Researcher: An arginine sits among aspartates in a loop of our target, a chordate S100 protein, beside a hydrophobic stretch of helices. I'd like to follow how a 93-residue minibinder fits this site.

The target sequence is: MSQLQAAMMAIIGVFRKNAGQDKTLNKTELKTLLETEFGDLLVNSKDKNAIDKVFKGLDRDGNGSVDFSEFVIMVAALSVAINDIR

The starting binder is: SNPPPKAVDAFFILWEVRIVFIDHAANNEPEKLPKLERIVKRMIREVLRAYRKVAKEIRKAGDKKSLKKLKKVYKKLDRKLKKLLKKIRKKLN

The predicted pose of the binder on its target:
Amino acid sequence: MSQLQAAMMAIIGVFRKNAGQDKTLNKTELKTLLETEFGDLLVNSKDKNAIDKVFKGLDRDGNGSVDFSEFVIMVAALSVAINDIR
Amino acid sequence: SNPPPKAVDAFFILWEVRIVFIDHAANNEPEKLPKLERIVKRMIREVLRAYRKVAKEIRKAGDKKSLKKLKKVYKKLDRKLKKLLKKIRKKLN
């Protein structure tokens, strides 16, 4: 199995571990995921709204949930941002 | 009403998440501010270019509702980027 395949399986695994029975992430579940996986990058006392802004961006329907496709788009966007800033 | 098309959702997510991350870096990593200024200036041009490509495809499909939503999303992103650029420049002074 290639490194890229392993990374893709890790993305799926992280999503499934945090998603509810409906296979989506609500705001609380996404917040937990971001704190766990990106806490050093997105969570601090100076920018308390970053996670809320990410959830709002992903929840375009306003239905309170994020599906796997939207999550993958977020991972791609974060990867580009990290690569730009590194 | 129908949910927004996937293209408009994808466009917003790709740019909004990047903006949030760069804004966070601008607040917390002042040593990177000159680099962040260059990145945001580039992003302002890139989001316009990306908007035009997506708008062309939506227009070809005849989806006037999605085109209106895309335009609103683009204008919101452009305002956020320009505000972020002003903030970065102010911190550099």

Modeller: Every structure and binding outcome here comes from computation, not measurement. The binder's first helix supplies most of the interface. Its I13, L14, V17, V20 and F21 meet hydrophobic target side chains, while its D9 pairs with the loop arginine, R60, and its R18 with target D84. The second helix rests against target D84 and I85.

Researcher: The first trial is F21V, in the binder's first helix. What happens?

Modeller: F21 lies against target L41, L42 and L78. With valine, predicted binding is much stronger, and this becomes the working design. V21 touches target A81 instead. The ring may have been too bulky to let the helix settle, whereas valine stays hydrophobic in less space.

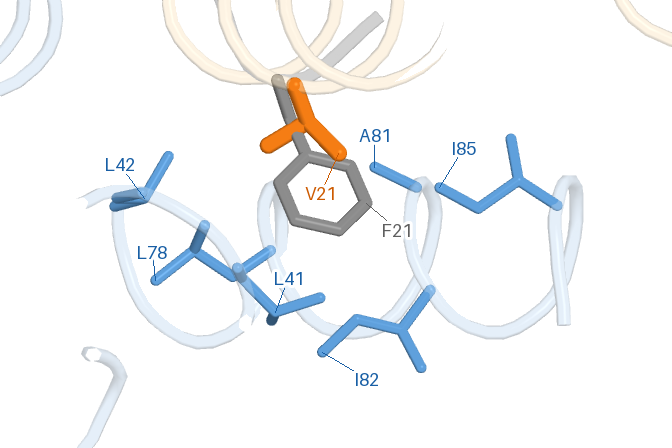
F21V, with the old side chain gray, the new one orange, and target residues including L41, L42, L78 and A81 blue. Here and below, any dashes link polar atoms that lie close in one sampled model; the text goes by what most predictions agree on, which may be fewer bonds.

Researcher: What about D9N, I13F, L14I and I22L together?

Modeller: Binder D9 pairs with target R60, and I13 nestles among target L58, E70, I73 and M74. L14 touches target A77, and I22 grazes target I85. The modelled interaction gets weaker. N9 stays against R60 without the salt bridge, while F13 trades E70 for target G57. Lost charge pairing or added bulk could be responsible, but the replacements can't be separated.

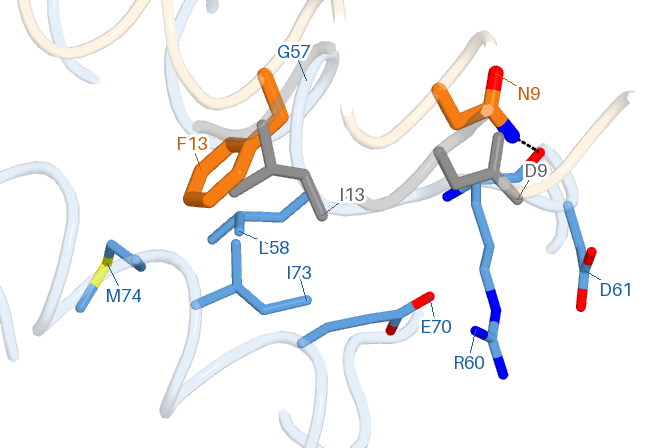
I13F and D9N beside target G57, L58, R60, E70, I73 and M74.

Researcher: And R18F?

Modeller: Binder R18 lies along target A77 and V80 and forms a salt bridge with D84. Phenylalanine is strongly disfavored by the calculation, and no reliable bound arrangement emerges. Arginine probably suits this spot because its long stem covers hydrophobic surface while its charged tip reaches the acid.

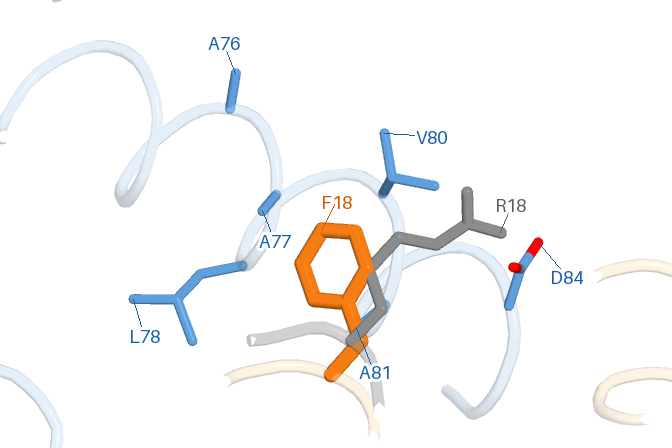
R18F laid onto the earlier design's pose, near target A77, V80, A81 and D84.

Researcher: What does K76R do, over in the binder's third helix?

Modeller: K76 has no lasting contact with the target. Predicted binding is weaker with arginine, which finds no steady partner either. Binder F12 loses touch with target G57, and I13 with target E70, but the contacts don't explain why.

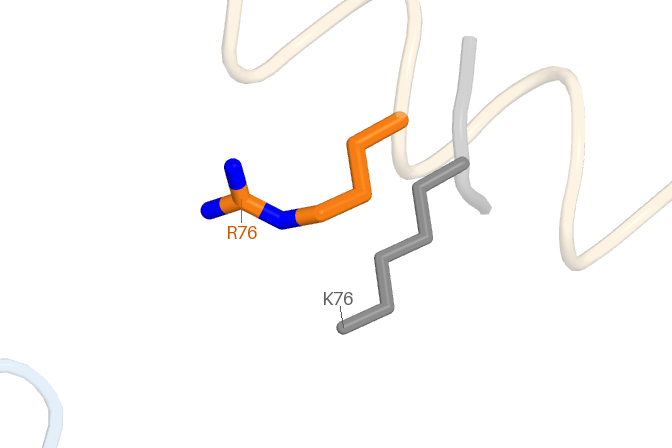
K76R, with no target residue near enough to draw.

Researcher: How does I13V fare?

Modeller: Binder I13 reaches target L58, E70, I73 and M74. The modelled interaction gets much weaker. V13 touches only target G57 and L58, and contacts shift along the binder's helix. Isoleucine's extra carbon seems necessary to span the gap between the two target helices.

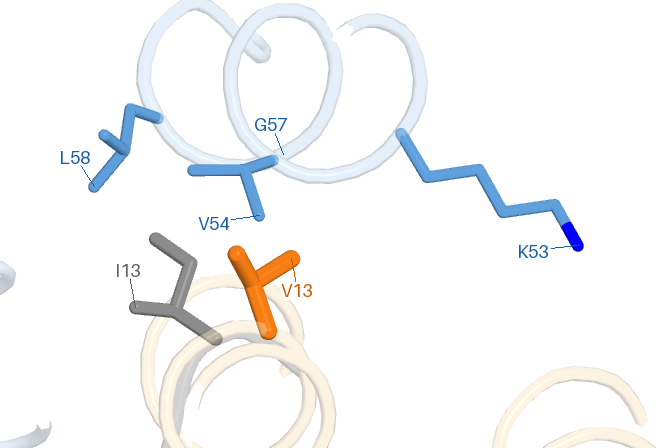
I13V, with the old binder laid onto the new pose, near target K53, V54, G57 and L58.

Researcher: What happens with D9Y?

Modeller: Binder D9 holds the salt bridge to target R60. The calculation disfavors tyrosine. Y9 lies against target L58, R60 and E70 and hydrogen-bonds to the L58 backbone, but these contacts apparently don't make up for leaving the position without a charge pair.

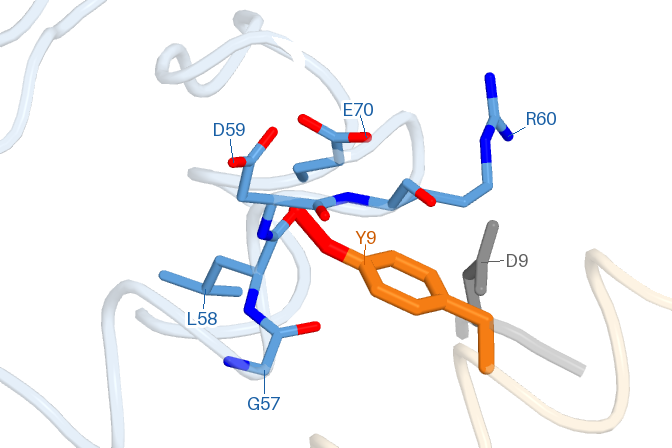
D9Y beside target L58, D59, R60 and E70.

Researcher: And I13R?

Modeller: The isoleucine occupies the largely hydrophobic patch of target L58, E70, I73 and M74. Predicted binding is much weaker with arginine. R13 forms a salt bridge with E70 and touches target R60 and I73, but leaves L58 and M74. A charge pair is probably a poor exchange for that nonpolar fit.

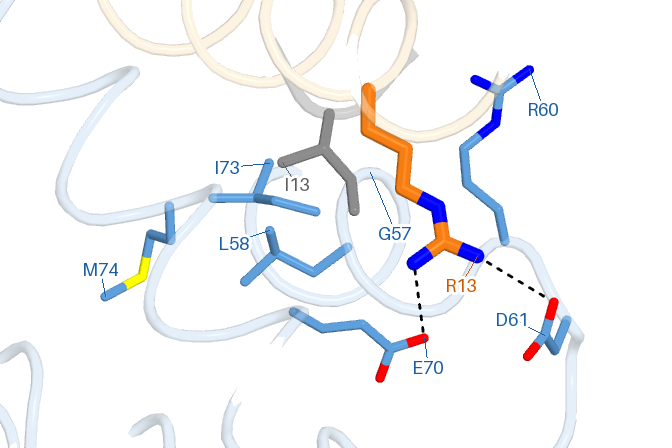
I13R among target L58, R60, E70, I73 and M74.

Researcher: Suppose D9L, A10Q, L14Q and R18I come together.

Modeller: Binder D9 and R18 pair with target R60 and D84, A10 brushes target I73, and L14 rests on target A77. This set is heavily disfavored by the calculation, leaving the binder's placement uncertain. It removes both charges and puts polar groups at hydrophobic surface, any of which might contribute.

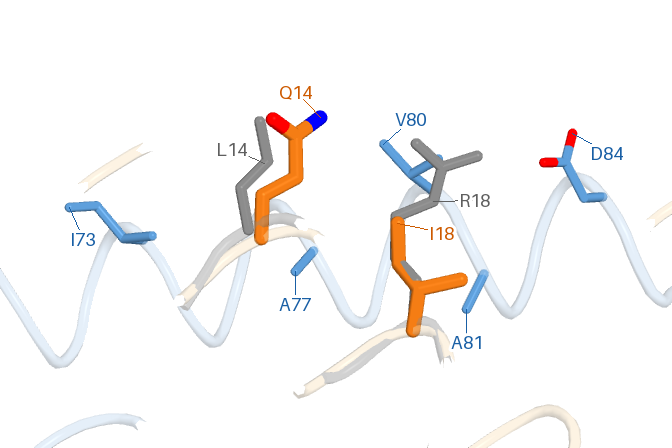
R18I and L14Q near target I73, A77, V80, A81 and D84.

Researcher: What about I13Q?

Modeller: Again the starting point is I13 against target L58, E70, I73 and M74. The modelled interaction gets far weaker, with Q13 touching only target G57. Glutamine has enough length, so its polar amide is the likely mismatch.

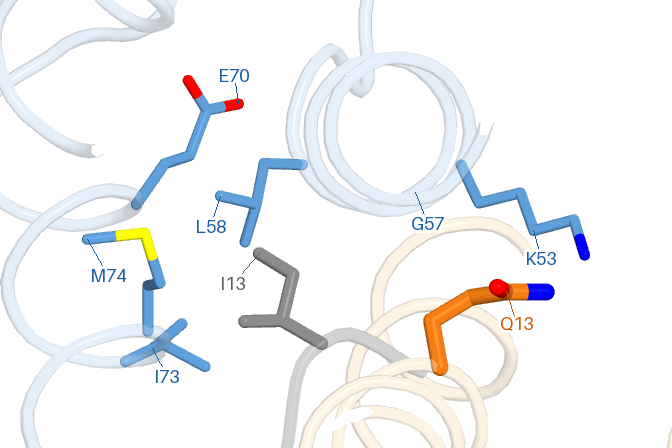
I13Q beside target G57, L58, E70, I73 and M74.

Researcher: And R18I by itself?

Modeller: R18 covers target A77 and V80 and pairs with D84. Predicted binding is far weaker, and there is no dependable model of the complex. As with phenylalanine, hydrophobic character alone appears unable to replace arginine's reach and charge.

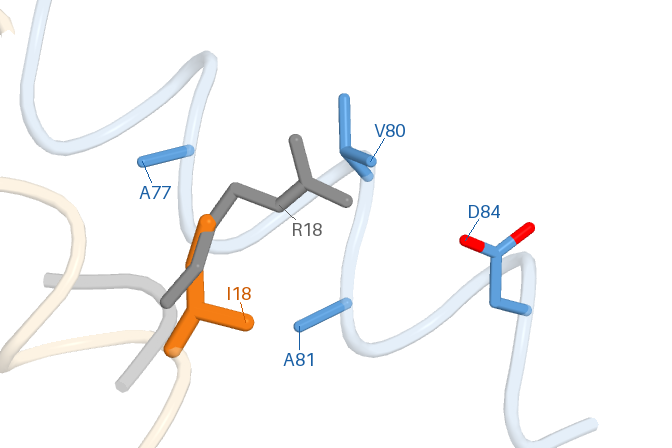
R18I with target A77, V80, A81 and D84.

Researcher: What does D9R do?

Modeller: D9 is paired with R60 in the target's loop. The modelled interaction gets stronger, so D9R joins F21V in the working design. R9 forms a salt bridge with target E70 and a hydrogen bond to the backbone of target S65. Despite R60, this neighborhood is rich in acids, and a long, positive side chain plausibly suits it better.

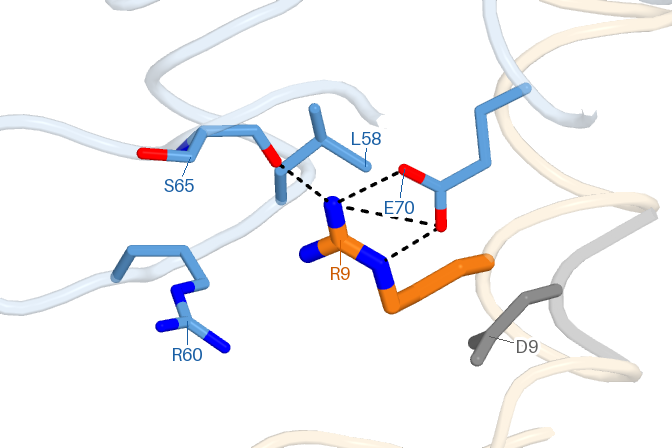
D9R beside target L58, R60, S65 and E70.

Researcher: How about I13V, L14V, R18E and K32R?

Modeller: Binder I13 fills the patch around target L58 and M74, and L14 meets target A77. R18 spans target A77, V80 and A81 to reach D84, while K32 hydrogen-bonds to the backbone of target I85. The calculation strongly disfavors the combination and cannot place the binder reliably. E18 may repel D84, and I13V is already costly alone, but the shares are unknown.

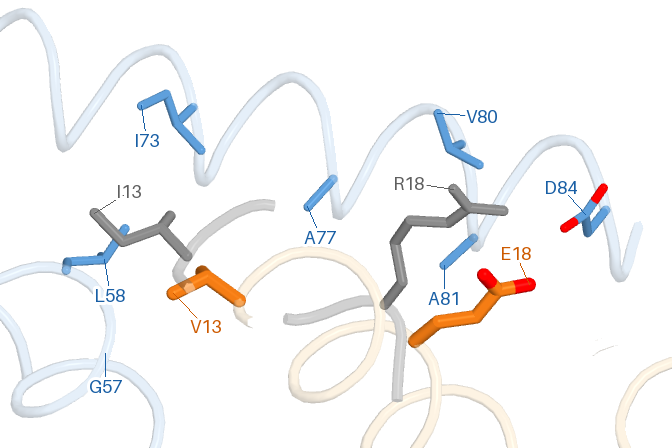
I13V and R18E near target L58, I73, A77, V80 and D84.

Researcher: And R9W, I13Y, H24L and N28S?

Modeller: R9 engages target S65 and E70, and I13 sits in its usual patch. Farther along, H24 hydrogen-bonds to the backbone of target L41, and N28 skims target N44. Predicted binding is much weaker, with no trustworthy arrangement to inspect. Crowding at binder position 13 and lost polar bonds at 9 and 24 are all possible causes.

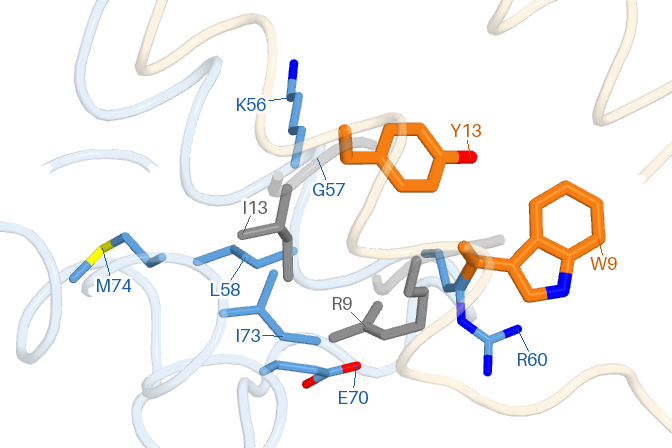
I13Y and R9W beside target L58, R60, E70, I73 and M74.

Researcher: What does K76R do now that the binder carries R9?

Modeller: K76 still lacks a steady target partner. This time predicted binding is essentially unchanged, and the working design keeps lysine. R76 comes near the similarly charged target R60, with no evident benefit or penalty.

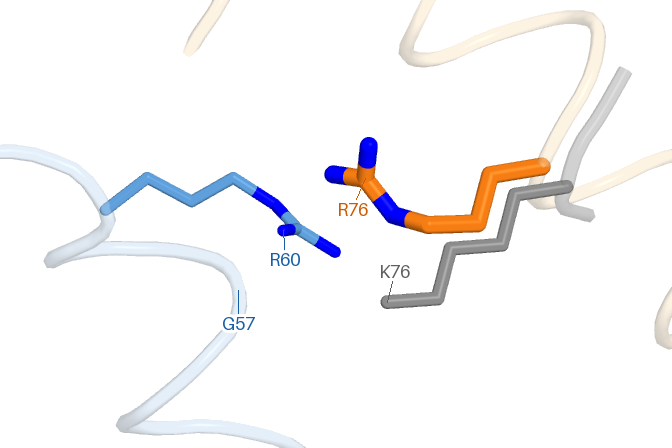
K76R with target G57 and R60.

Researcher: What about K6L, E16D, N28D and I39K?

Modeller: Binder K6 pairs with target D67. E16 lightly touches target K53 and V54, N28 grazes target N44, and I39, in the second helix, leans on target D84 and I85. The modelled interaction gets much weaker, and the bound geometry is unresolved. Losing the K6 salt bridge or putting a charge at hydrophobic position 39 could matter, though neither is isolated.

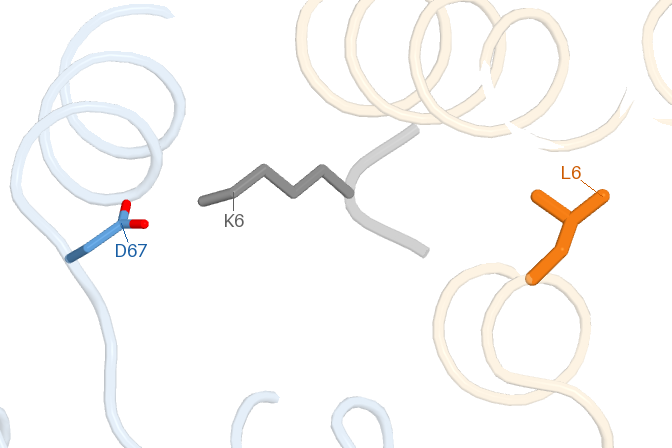
K6L laid onto the earlier design's pose, with target D67.

Researcher: How does F12E fare?

Modeller: Binder F12 covers target G57 and L58. Glutamate is disfavored by the calculation. E12 forms a salt bridge with target R60 instead, and binder R9 loses its hydrogen bond to target S65. Hydrophobic cover over L58 may be worth more than the new charge pair.

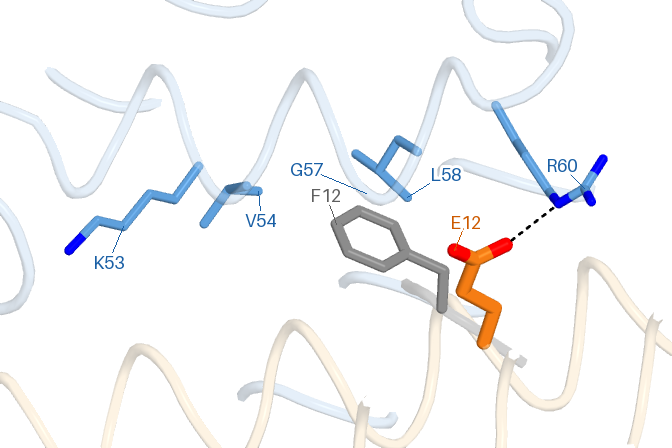
F12E near target G57, L58 and R60.

Researcher: And P4A, F12L, L14Y and E16W together?

Modeller: Binder P4 makes no regular contact, F12 covers target G57 and L58, L14 meets target A77, and E16 just reaches target K53 and V54. Predicted binding is stronger, and all four enter the working design. L12 keeps L58, and Y14 keeps A77. W16 spreads over K53, V54, G57 and L58, hydrogen-bonding to the backbone of the first two. That broader cover might help, but the gain belongs to the set.

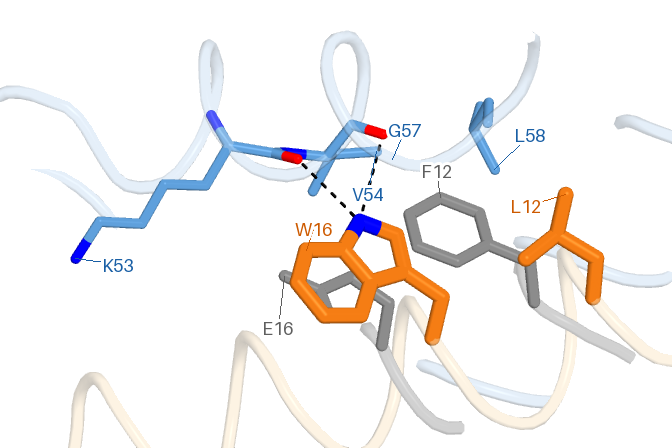
E16W and F12L beside target K53, V54, G57 and L58.

Researcher: What happens with R42K?

Modeller: R42, in the binder's second helix, forms a salt bridge with target D84. The modelled interaction stays about the same, and the working design retains arginine. K42 has no persistent contact, so this bridge seems dispensable, perhaps because binder R18 already pairs with D84.

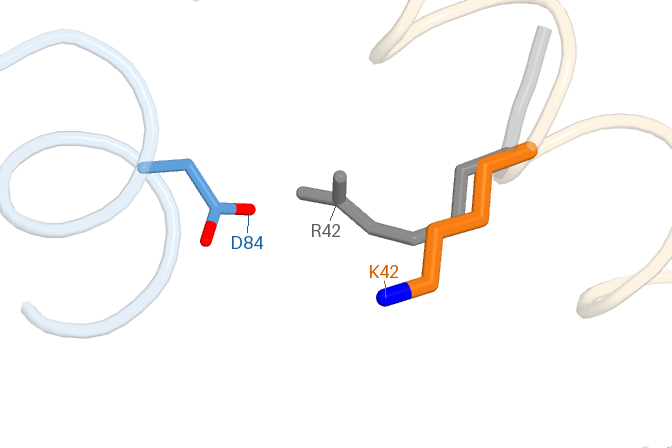
R42K with target D84.

Researcher: And A7K, W16E, K76R and L77S?

Modeller: Binder A7 and L77 have no steady target contacts, K76 lies near target R60, and W16 covers target K53, V54, G57 and L58. Predicted binding is about level, so the working design stands. E16 only brushes V54, while binder R9 gains contact with L58 and L12 with G57. Those shifts or the other replacements may compensate, or tryptophan may matter less than its contacts suggest.

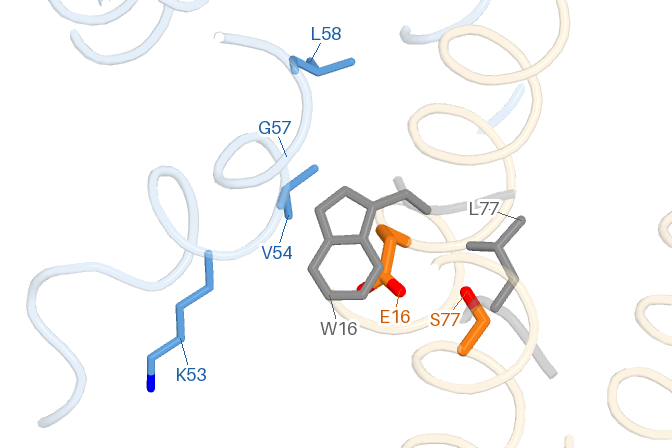
W16E and L77S with target K53, V54, G57 and L58.

Researcher: Which design comes out best overall?

Modeller: The one carrying P4A, D9R, F12L, L14Y, E16W and F21V, whose predicted binding is much stronger than the starting binder's.

Its sequence is: SNPAPKAVRAFLIYWWVRIVVIDHAANNEPEKLPKLERIVKRMIREVLRAYRKVAKEIRKAGDKKSLKKLKKVYKKLDRKLKKLLKKIRKKLN

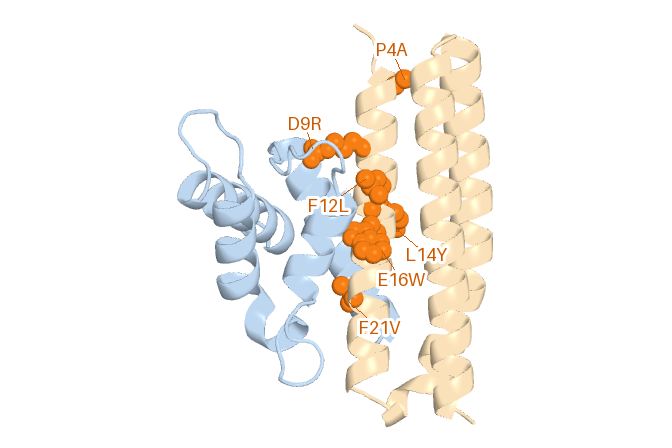
The whole complex, with the target pale blue, the binder pale orange and the side chains that differ from the start as orange spheres.

Researcher: So what does this target want from a binder?

Modeller: The predictions favor a helix with closely fitted hydrophobic side chains and positive charges that reach the target's acids. Binder position 13 prefers isoleucine against target L58, I73 and M74, over shorter, polar or charged alternatives. Position 18 prefers arginine, crossing target A77 and V80 to D84, over purely hydrophobic residues. Position 21 does much better with compact valine near target A81 than with phenylalanine, and position 9 does better with arginine toward target E70 than with aspartate or tyrosine.

The predictions also favor keeping position 12 hydrophobic over target L58. Binder Y14 and W16 belong to a favored set, with no individual benefit established, and arginine at 76 offers nothing. The trade to avoid is giving up hydrophobic fit for a salt bridge: at binder positions 12 and 13, the new bridge forms in the model, yet predicted binding is weaker.